Designing an antibody against 5-carboxymethyl-2-hydroxymuconate isomerase

A helix glutamine, met by both antibody chains, marks this site on the bacterial enzyme 5-carboxymethyl-2-hydroxymuconate isomerase. Around it, small nonpolar side chains mix with lysines and glutamates. All structures and binding effects here are computed rather than measured.

Target sequence: MPHIIVEYSKNLEAGHAIQPMIEKMHAALAQEGVDQSRIKTRAIALDHYVVGDKGNAGAMCHITLLLLEGRDDATKNKYGAPLHEIAVQTLSSKALSVAVTLEVRDMQAASYLV

Starting antibody Fv: VH: QVQLQQSDAELVKPGASVKISCKASGYTFTYFYIHWAKQKPEQGLEWIGYIVIKNGLAKYNEKFKGKATLTADKSSSTAYMQLNSLTSEDSAVYFCKRHFPGHWGQGTTLTVSS VL: DIQMTQSPASLSVSVGETVTITCRASENVNKSVAWYQQKQGKSPQLLVYAASVLADGVPSRFSGSGSGTQYSLKINSLQSEDFGSYYCQHSSEDFTTFGGGTRLEIK

A model of the two together, with the target as the first chain:
Amino acid sequence: MPHIIVEYSKNLEAGHAIQPMIEKMHAALAQEGVDQSRIKTRAIALDHYVVGDKGNAGAMCHITLLLLEGRDDATKNKYGAPLHEIAVQTLSSKALSVAVTLEVRDMQAASYLV
Amino acid sequence: QVQLQQSDAELVKPGASVKISCKASGYTFTYFYIHWAKQKPEQGLEWIGYIVIKNGLAKYNEKFKGKATLTADKSSSTAYMQLNSLTSEDSAVYFCKRHFPGHWGQGTTLTVSS
Amino acid sequence: DIQMTQSPASLSVSVGETVTITCRASENVNKSVAWYQQKQGKSPQLLVYAASVLADGVPSRFSGSGSGTQYSLKINSLQSEDFGSYYCQHSSEDFTTFGGGTRLEIK
Repeated sequence: MPHIIVEYSKNLEAGHAIQPMIEKMHAALAQEGVDQSRIKTRAIALDHYVVGDKGNAGAMCHITLLLLEGRDDATKNKYGAPLHEIAVQTLSSKALSVAVTLEVRDMQAASYLV
Repeated sequence: QVQLQQSDAELVKPGASVKISCKASGYTFTYFYIHWAKQKPEQGLEWIGYIVIKNGLAKYNEKFKGKATLTADKSSSTAYMQLNSLTSEDSAVYFCKRHFPGHWGQGTTLTVSS
Repeated sequence: DIQMTQSPASLSVSVGETVTITCRASENVNKSVAWYQQKQGKSPQLLVYAASVLADGVPSRFSGSGSGTQYSLKINSLQSEDFGSYYCQHSSEDFTTFGGGTRLEIK
């Protein structure tokens, strides 16, 4: 049931392999014991973005990990930390500084349909 | 670079206690659990337990309850394992390991000898 | 608790041979299996995670496979630096289990 959603500025495509990056994220969450068949992982290239005081000359990657509710903060950090680390390592560049962020958010079990 | 630096080898007498340290660097210490493992000479790895760095709670392999105590100091980015009531059966190399992706300390050799 | 049964316990092989090491879980572990290499006198190093994904910097002659209860690590065209011990690992929310290990020795 987890969803990994990667939103990134399109200016990152020229120097980086996005599909391999999200495959590593998918596998990293599976290593935590989550049934891999239930994980949905996707990346969305952003044509329009503004990054801090750099405008569209900046670069960003934001990762949202959606989990069913009921996990504590330590567990959310455990699941999220590897995903953030993969993105930082993949998107490192001397030519372009990339703002890499991650948030873990709860999905409400009562309204989540399978 | 993720690094886990363990304390030096120990030579101790039966009945004593020892405290082995594991200093972490190159990542956010509170984001990852620290595991500990035992390895006797020419033998396999045996899991001792882990500590949740964020909240200080530990989980133990039943075999090591009462033998091992896991703690951490967030301000120094250091995890600790104390071993009590030492016998010759406790002579081994002890490793700390970051949860996933797993980076290992270099090991601490403990020799318990009369 | 989940047990990981690793085989063989030891193996004598020559450089250039292909090696397969297996790890059987006592119940379905849903590809939550990692493989580590440990050279003598050194700490273990991650080779494979999620059953089949190579860790960064690991040579392509290593590969992992498996599902359910059966998992394998394969080393094609063994090199002299590949001798040492290999361990499978499964982790759950509550515990970690290692396989018994495989010592890979020069024939």

Numbering runs sequentially along each chain. Antibody residues are marked heavy or light; all others, including that glutamine, Gln31, belong to the target. Each variant is compared with the current lead, initially the starting design.

1. Problem: How does heavy Y33F/R98Y with light Y49E alter the interaction? Solution: It is predicted to be greatly diminished. In the current lead, heavy Tyr33 in CDR-H1 rests against Lys78, heavy Arg98 in CDR-H3 forms a salt bridge with Glu85, and light Tyr49 in the framework covers Ala27 and Gln31. The variant cannot be placed reliably, so its contacts are unknown. Losing a charge pair and putting a carboxylate beside alanine are both plausible costs.

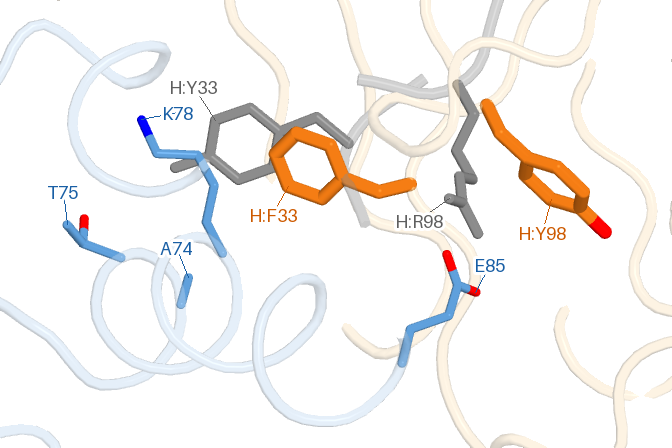
Heavy Y33F/R98Y is overlaid on the earlier pose near Lys78 and Glu85, with old side chains gray, new ones orange and target residues blue. Each close-up shows one of several predicted models, with close polar atoms joined by dashes; the description keeps to bonds found in a majority of the models.

2. Problem: Would ordering heavy Y31W/F100L with light S32P give me a better binder? Solution: No, a worse one is predicted. Heavy Trp31 in CDR-H1 reaches Gly80, Ala81 and Leu102, where tyrosine only grazes the target. Light Pro32 in CDR-L1 lacks serine's hydroxyl but bonds to Gln31 through its backbone. In CDR-H3, heavy Leu100 keeps Gln31 but gives up phenylalanine's contacts with Ala28 and Pro82, a nonpolar loss that may outweigh the gains.

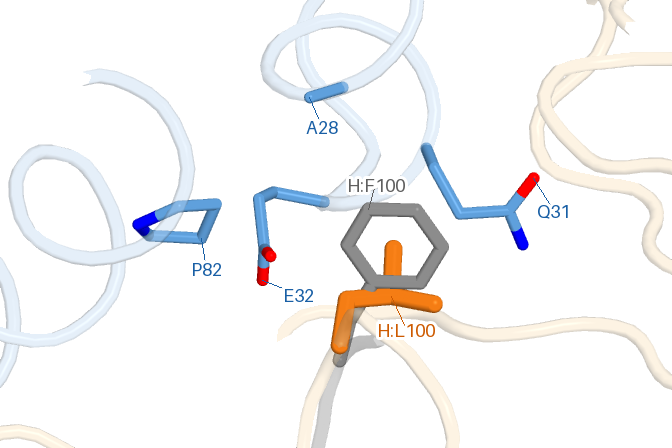
Heavy F100L is shown with Ala28, Gln31, Glu32 and Pro82.

3. Problem: If we make heavy Y31K, do we lose affinity? Solution: No, predicted affinity is roughly kept. Where tyrosine skims Asn77 and Ala81, lysine lies against Ala81, hydrogen-bonds to His84 and pairs with Glu85. Meanwhile heavy Phe100 loses Gln31. The new polar contacts may only repay the cost of shedding water, and the swap is set aside.

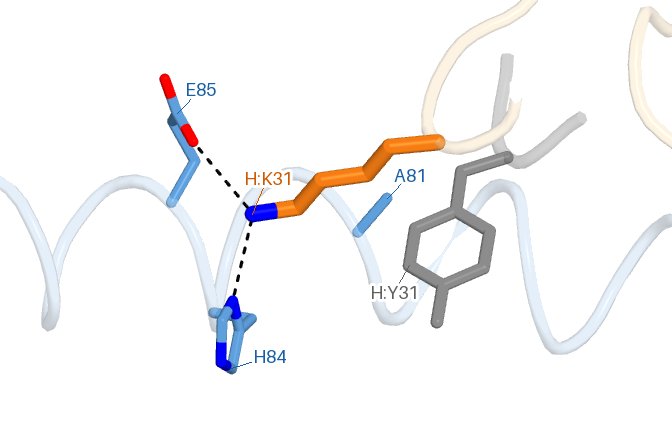
Heavy Y31K is shown with Ala81, His84 and Glu85.

4. Problem: How does light V33L change affinity for the target? Solution: The prediction leaves it about unchanged. This CDR-L1 position goes from brushing Gln31 to hydrogen-bonding with it through the antibody backbone, which needs no leucine side chain. The current lead stays.

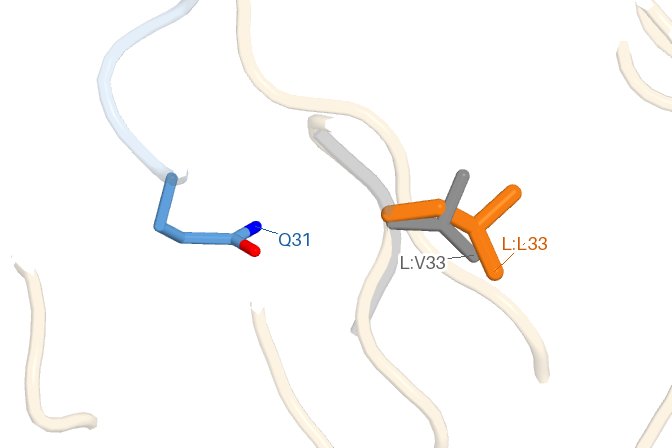
Light V33L is shown beside Gln31.

5. Problem: What does heavy Y33L do to complex formation? Solution: Complex formation is predicted to be favoured. Leucine keeps tyrosine's contact with Lys78, whose hydrocarbon stem suits a nonpolar partner. Heavy Tyr50 now meets Lys78, heavy Val52 meets Asn77 and heavy Tyr31 meets His84, although heavy Phe32 loses Pro82 and heavy Phe100 loses Gln31. The smaller side chain may let its neighbours settle closer. This variant becomes the current lead.

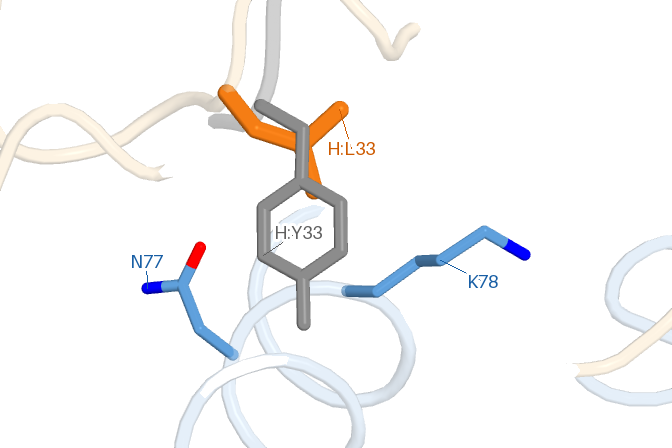
Heavy Y33L is shown near Asn77 and Lys78, with the old binder overlaid on the new pose.

6. Problem: How does heavy F100L with light V53L alter the interaction? Solution: The modelled interaction is greatly diminished. Heavy Phe100 spans Ala28, Pro82, Glu85 and Ile86, whereas leucine meets only Gln31. In CDR-L2, light Leu53 hardly reaches Ala27, on which valine sits. Both swaps preserve nonpolar character, so shape is the likely trouble, though their shares cannot be separated.

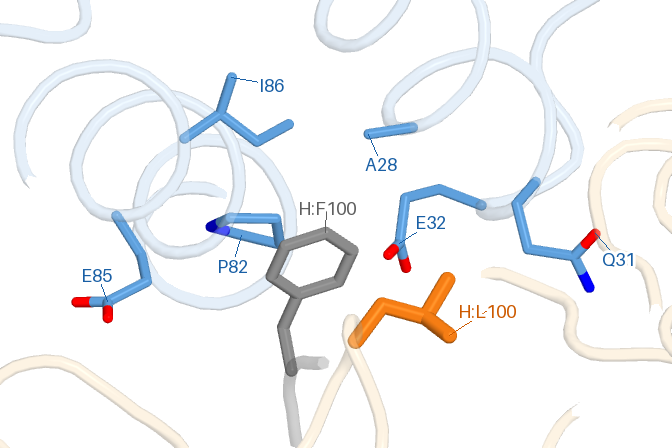
Heavy F100L is shown with Ala28, Gln31, Pro82, Glu85 and Ile86.

7. Problem: Would ordering light S32R/V33P give me a better binder? Solution: No, it is expected to be worse. Light Ser32 hydrogen-bonds to the backbone of Gln31 and Gly33; arginine instead leans on Ala30 and Gly33, bonding to Gln31 through its own backbone. Light Pro33 loses valine's backbone bond to Gln31, perhaps because proline lacks an amide hydrogen and constrains the loop. Light Asn30 also leaves Asp35.

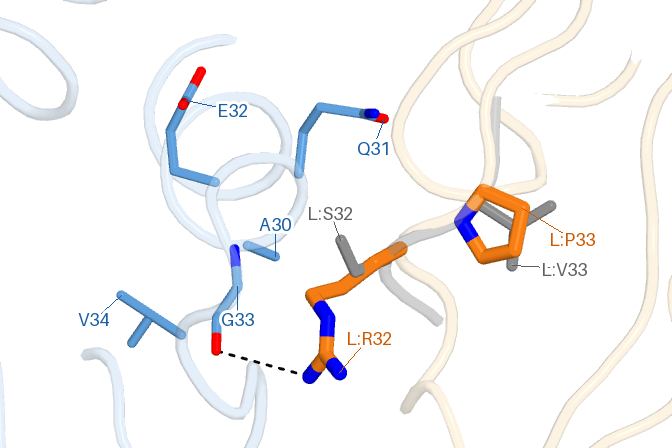
Light S32R/V33P is shown with Ala30, Gln31 and Gly33.

8. Problem: If we make heavy L33S with light E93N, do we lose affinity? Solution: Yes, computed affinity falls. Heavy Ser33 gives up leucine's contact with Lys78, and heavy Tyr50 loses that lysine too. In CDR-L3, light Asn93 drops glutamate's contact with Thr75. New hydrogen bonds from light Ser32 and light Ser91 apparently cannot make up for the lost packing.

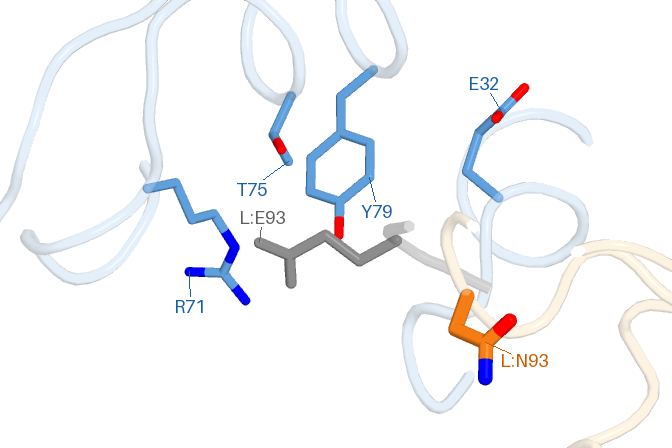
Light E93N is shown with Glu32, Arg71, Thr75 and Tyr79.

9. Problem: How does light E93G change affinity? Solution: It is predicted to stay about the same. Glycine only skims Thr75, where glutamate rests, and light Asp94 comes near the like-charged Asp72. Light Ser32 trades its bond to the Gln31 backbone for one to Ala30. The glutamate seems dispensable here, but the swap is not kept.

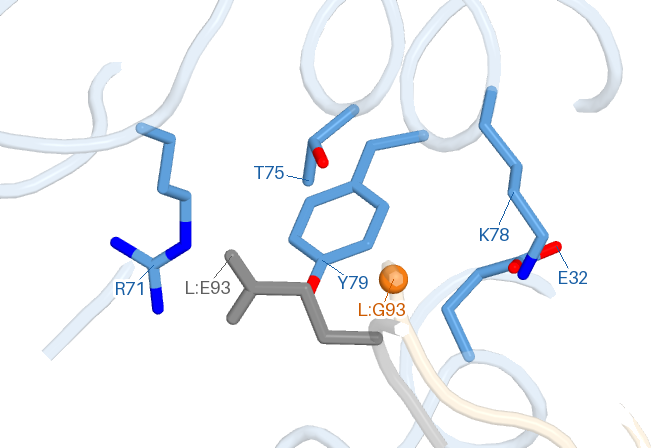
Light E93G is shown with Glu32, Thr75, Lys78 and Tyr79.

10. Problem: What does heavy L33N with light S32T do to complex formation? Solution: It is predicted to be disfavoured. Heavy Asn33, about leucine's size but polar, scarcely meets Lys78, while heavy Tyr50 and heavy Val52 lose Lys78 and Asn77 respectively. Light Thr32 touches Gln31 and Gly33 without serine's hydrogen bonds. Either swap could be responsible.

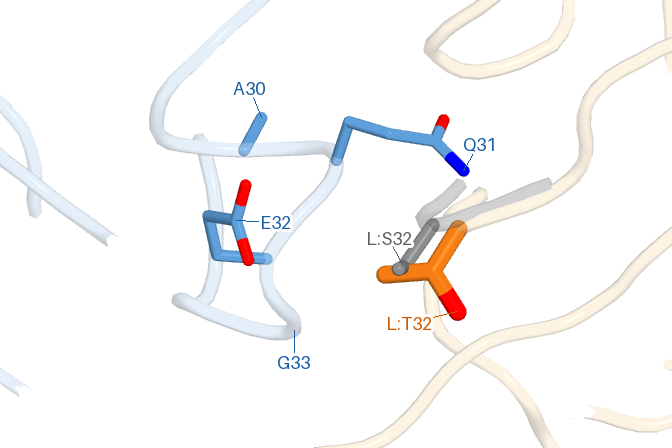
Light S32T is shown with Ala30, Gln31, Glu32 and Gly33.

11. Problem: How does heavy R98Y with light S32T/Y49D alter the interaction? Solution: It is computed to be much weaker. No dependable arrangement of the complex emerges. The swaps remove the arginine paired with Glu85, the serine bonded to the target backbone and the ring covering Ala27, Ala28 and Gln31, and any of these losses may matter.

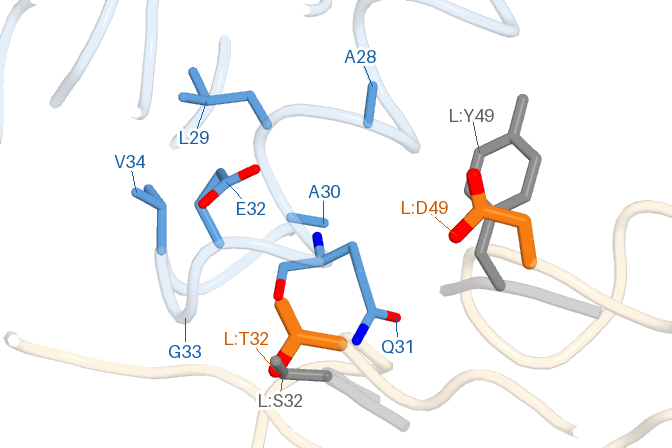
Light S32T/Y49D is overlaid on the earlier pose near Ala28, Gln31 and Gly33.

12. Problem: Would ordering heavy K59W/R98T with light E93T give me a better binder? Solution: No, a far worse one is predicted. In CDR-H2, heavy Trp59 lies on Ala74, replacing lysine's salt bridge to Asp72 and hydrogen bond to Thr75. Heavy Thr98 cannot form arginine's bridge to Glu85. Light Thr93 exchanges the Thr75 contact for a backbone bond to Lys78, while heavy Leu33 and heavy Tyr50 leave that lysine. Removing positive partners for the target's acids is a likely cost.

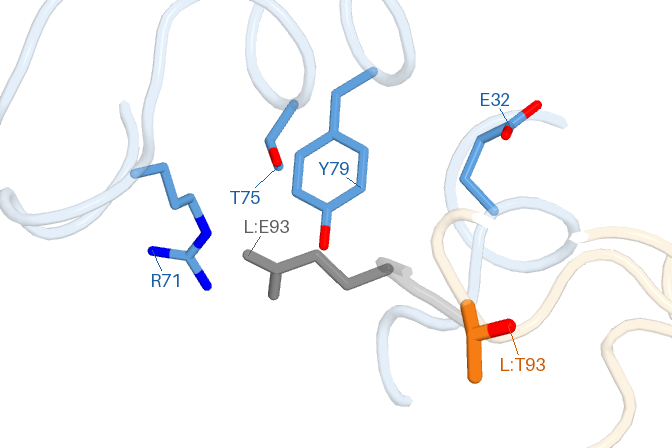
Light E93T is shown with Glu32, Arg71, Thr75 and Tyr79.

13. Problem: If we make heavy H99F, do we lose affinity? Solution: No, we are predicted to gain it. This CDR-H3 histidine hydrogen-bonds to Glu32 and the Lys78 backbone and touches Pro82. Phenylalanine gives up those bonds and lies against Gln31 and Glu32, while heavy Leu33 gains Asn77 and heavy Leu57 gains Ala74. A nonpolar ring may be cheaper to bury, offsetting the lost bonds. This variant becomes the current lead.

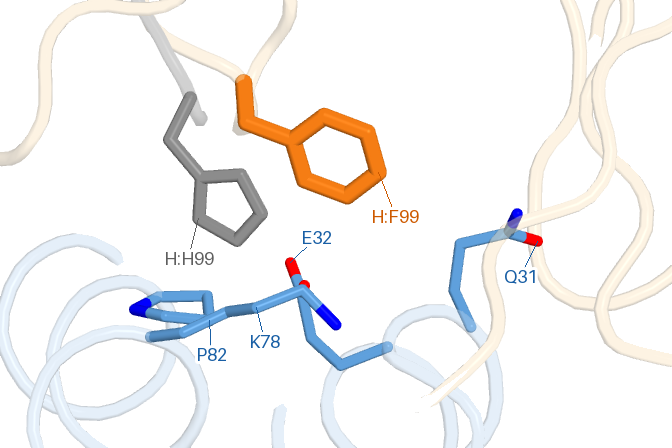
Heavy H99F is shown with Gln31, Glu32, Lys78 and Pro82.

14. Problem: How does heavy Y31D/F100I with light V33L change affinity? Solution: It is expected to raise it. Heavy Ile100 stays on Pro82 and meets Glu85, and Ala28 passes from this position to heavy Phe99. Isoleucine branches nearer the backbone than leucine, which may help it retain Pro82. Heavy Asp31 largely releases His84, and light Leu33 keeps the backbone bond to Gln31. No single swap can take the credit, and all enter the current lead.

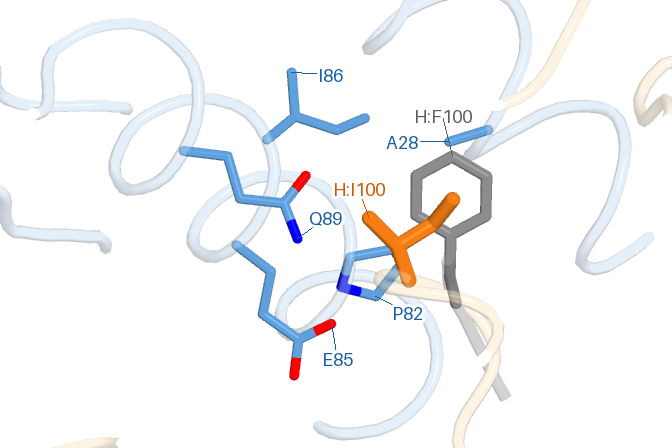
Heavy F100I is shown with Ala28, Pro82, Glu85 and Ile86.

15. Problem: What does heavy F32L/N55L do to complex formation? Solution: It is predicted to be favoured. Heavy position 32 in CDR-H1 has no lasting target contact before or after. Heavy Leu55 in CDR-H2 merely brushes Asp73 and Asn77, much as asparagine brushes Asn77. The contacts do not explain the gain, but both swaps are carried forward.

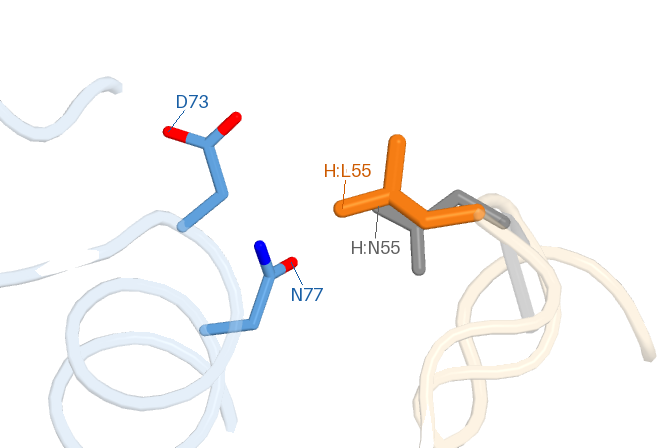
Heavy N55L is shown with Asp73 and Asn77.

The best design overall carries heavy Y31D/F32L/Y33L/N55L/H99F/F100I and light V33L. Its interface is modelled with confidence, and it is predicted to bind far better than the start.

Final sequence: VH: QVQLQQSDAELVKPGASVKISCKASGYTFTDLLIHWAKQKPEQGLEWIGYIVIKLGLAKYNEKFKGKATLTADKSSSTAYMQLNSLTSEDSAVYFCKRFIPGHWGQGTTLTVSS VL: DIQMTQSPASLSVSVGETVTITCRASENVNKSLAWYQQKQGKSPQLLVYAASVLADGVPSRFSGSGSGTQYSLKINSLQSEDFGSYYCQHSSEDFTTFGGGTRLEIK

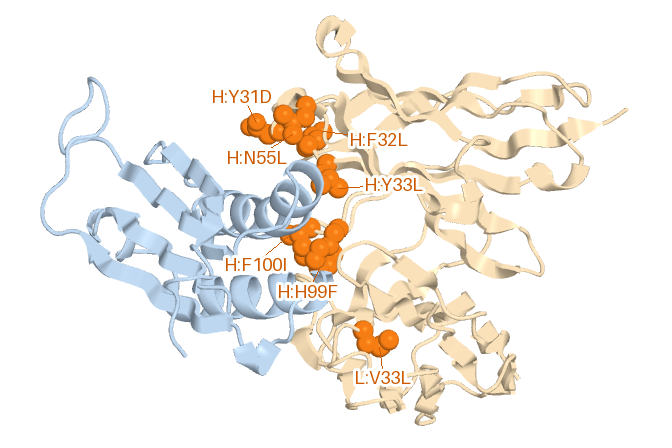
The final complex shows the target in pale blue and the binder in pale orange, with changed side chains as orange spheres.

The predictions favour a nonpolar centre: leucine at heavy 33 against Asn77 and Lys78, flanked by heavy Tyr50 and heavy Val52; phenylalanine at heavy 99 across Ala28, Gln31, Glu32 and Pro82; and a side chain at heavy 100 that stays on Pro82, such as isoleucine. Around it they favour complementary charges, with heavy Arg98 at Glu85, heavy Lys59 at Asp72 and the unvaried light Asp56 at Lys24. Near Gln31, they favour keeping the small, hydrogen-bonding light Ser32 and the broad ring of light Tyr49.

They argue against polar residues at heavy 33, leucine at heavy 100, acids at light 49, and replacing heavy Arg98 or light Ser32, although each of these warnings rests on combined swaps.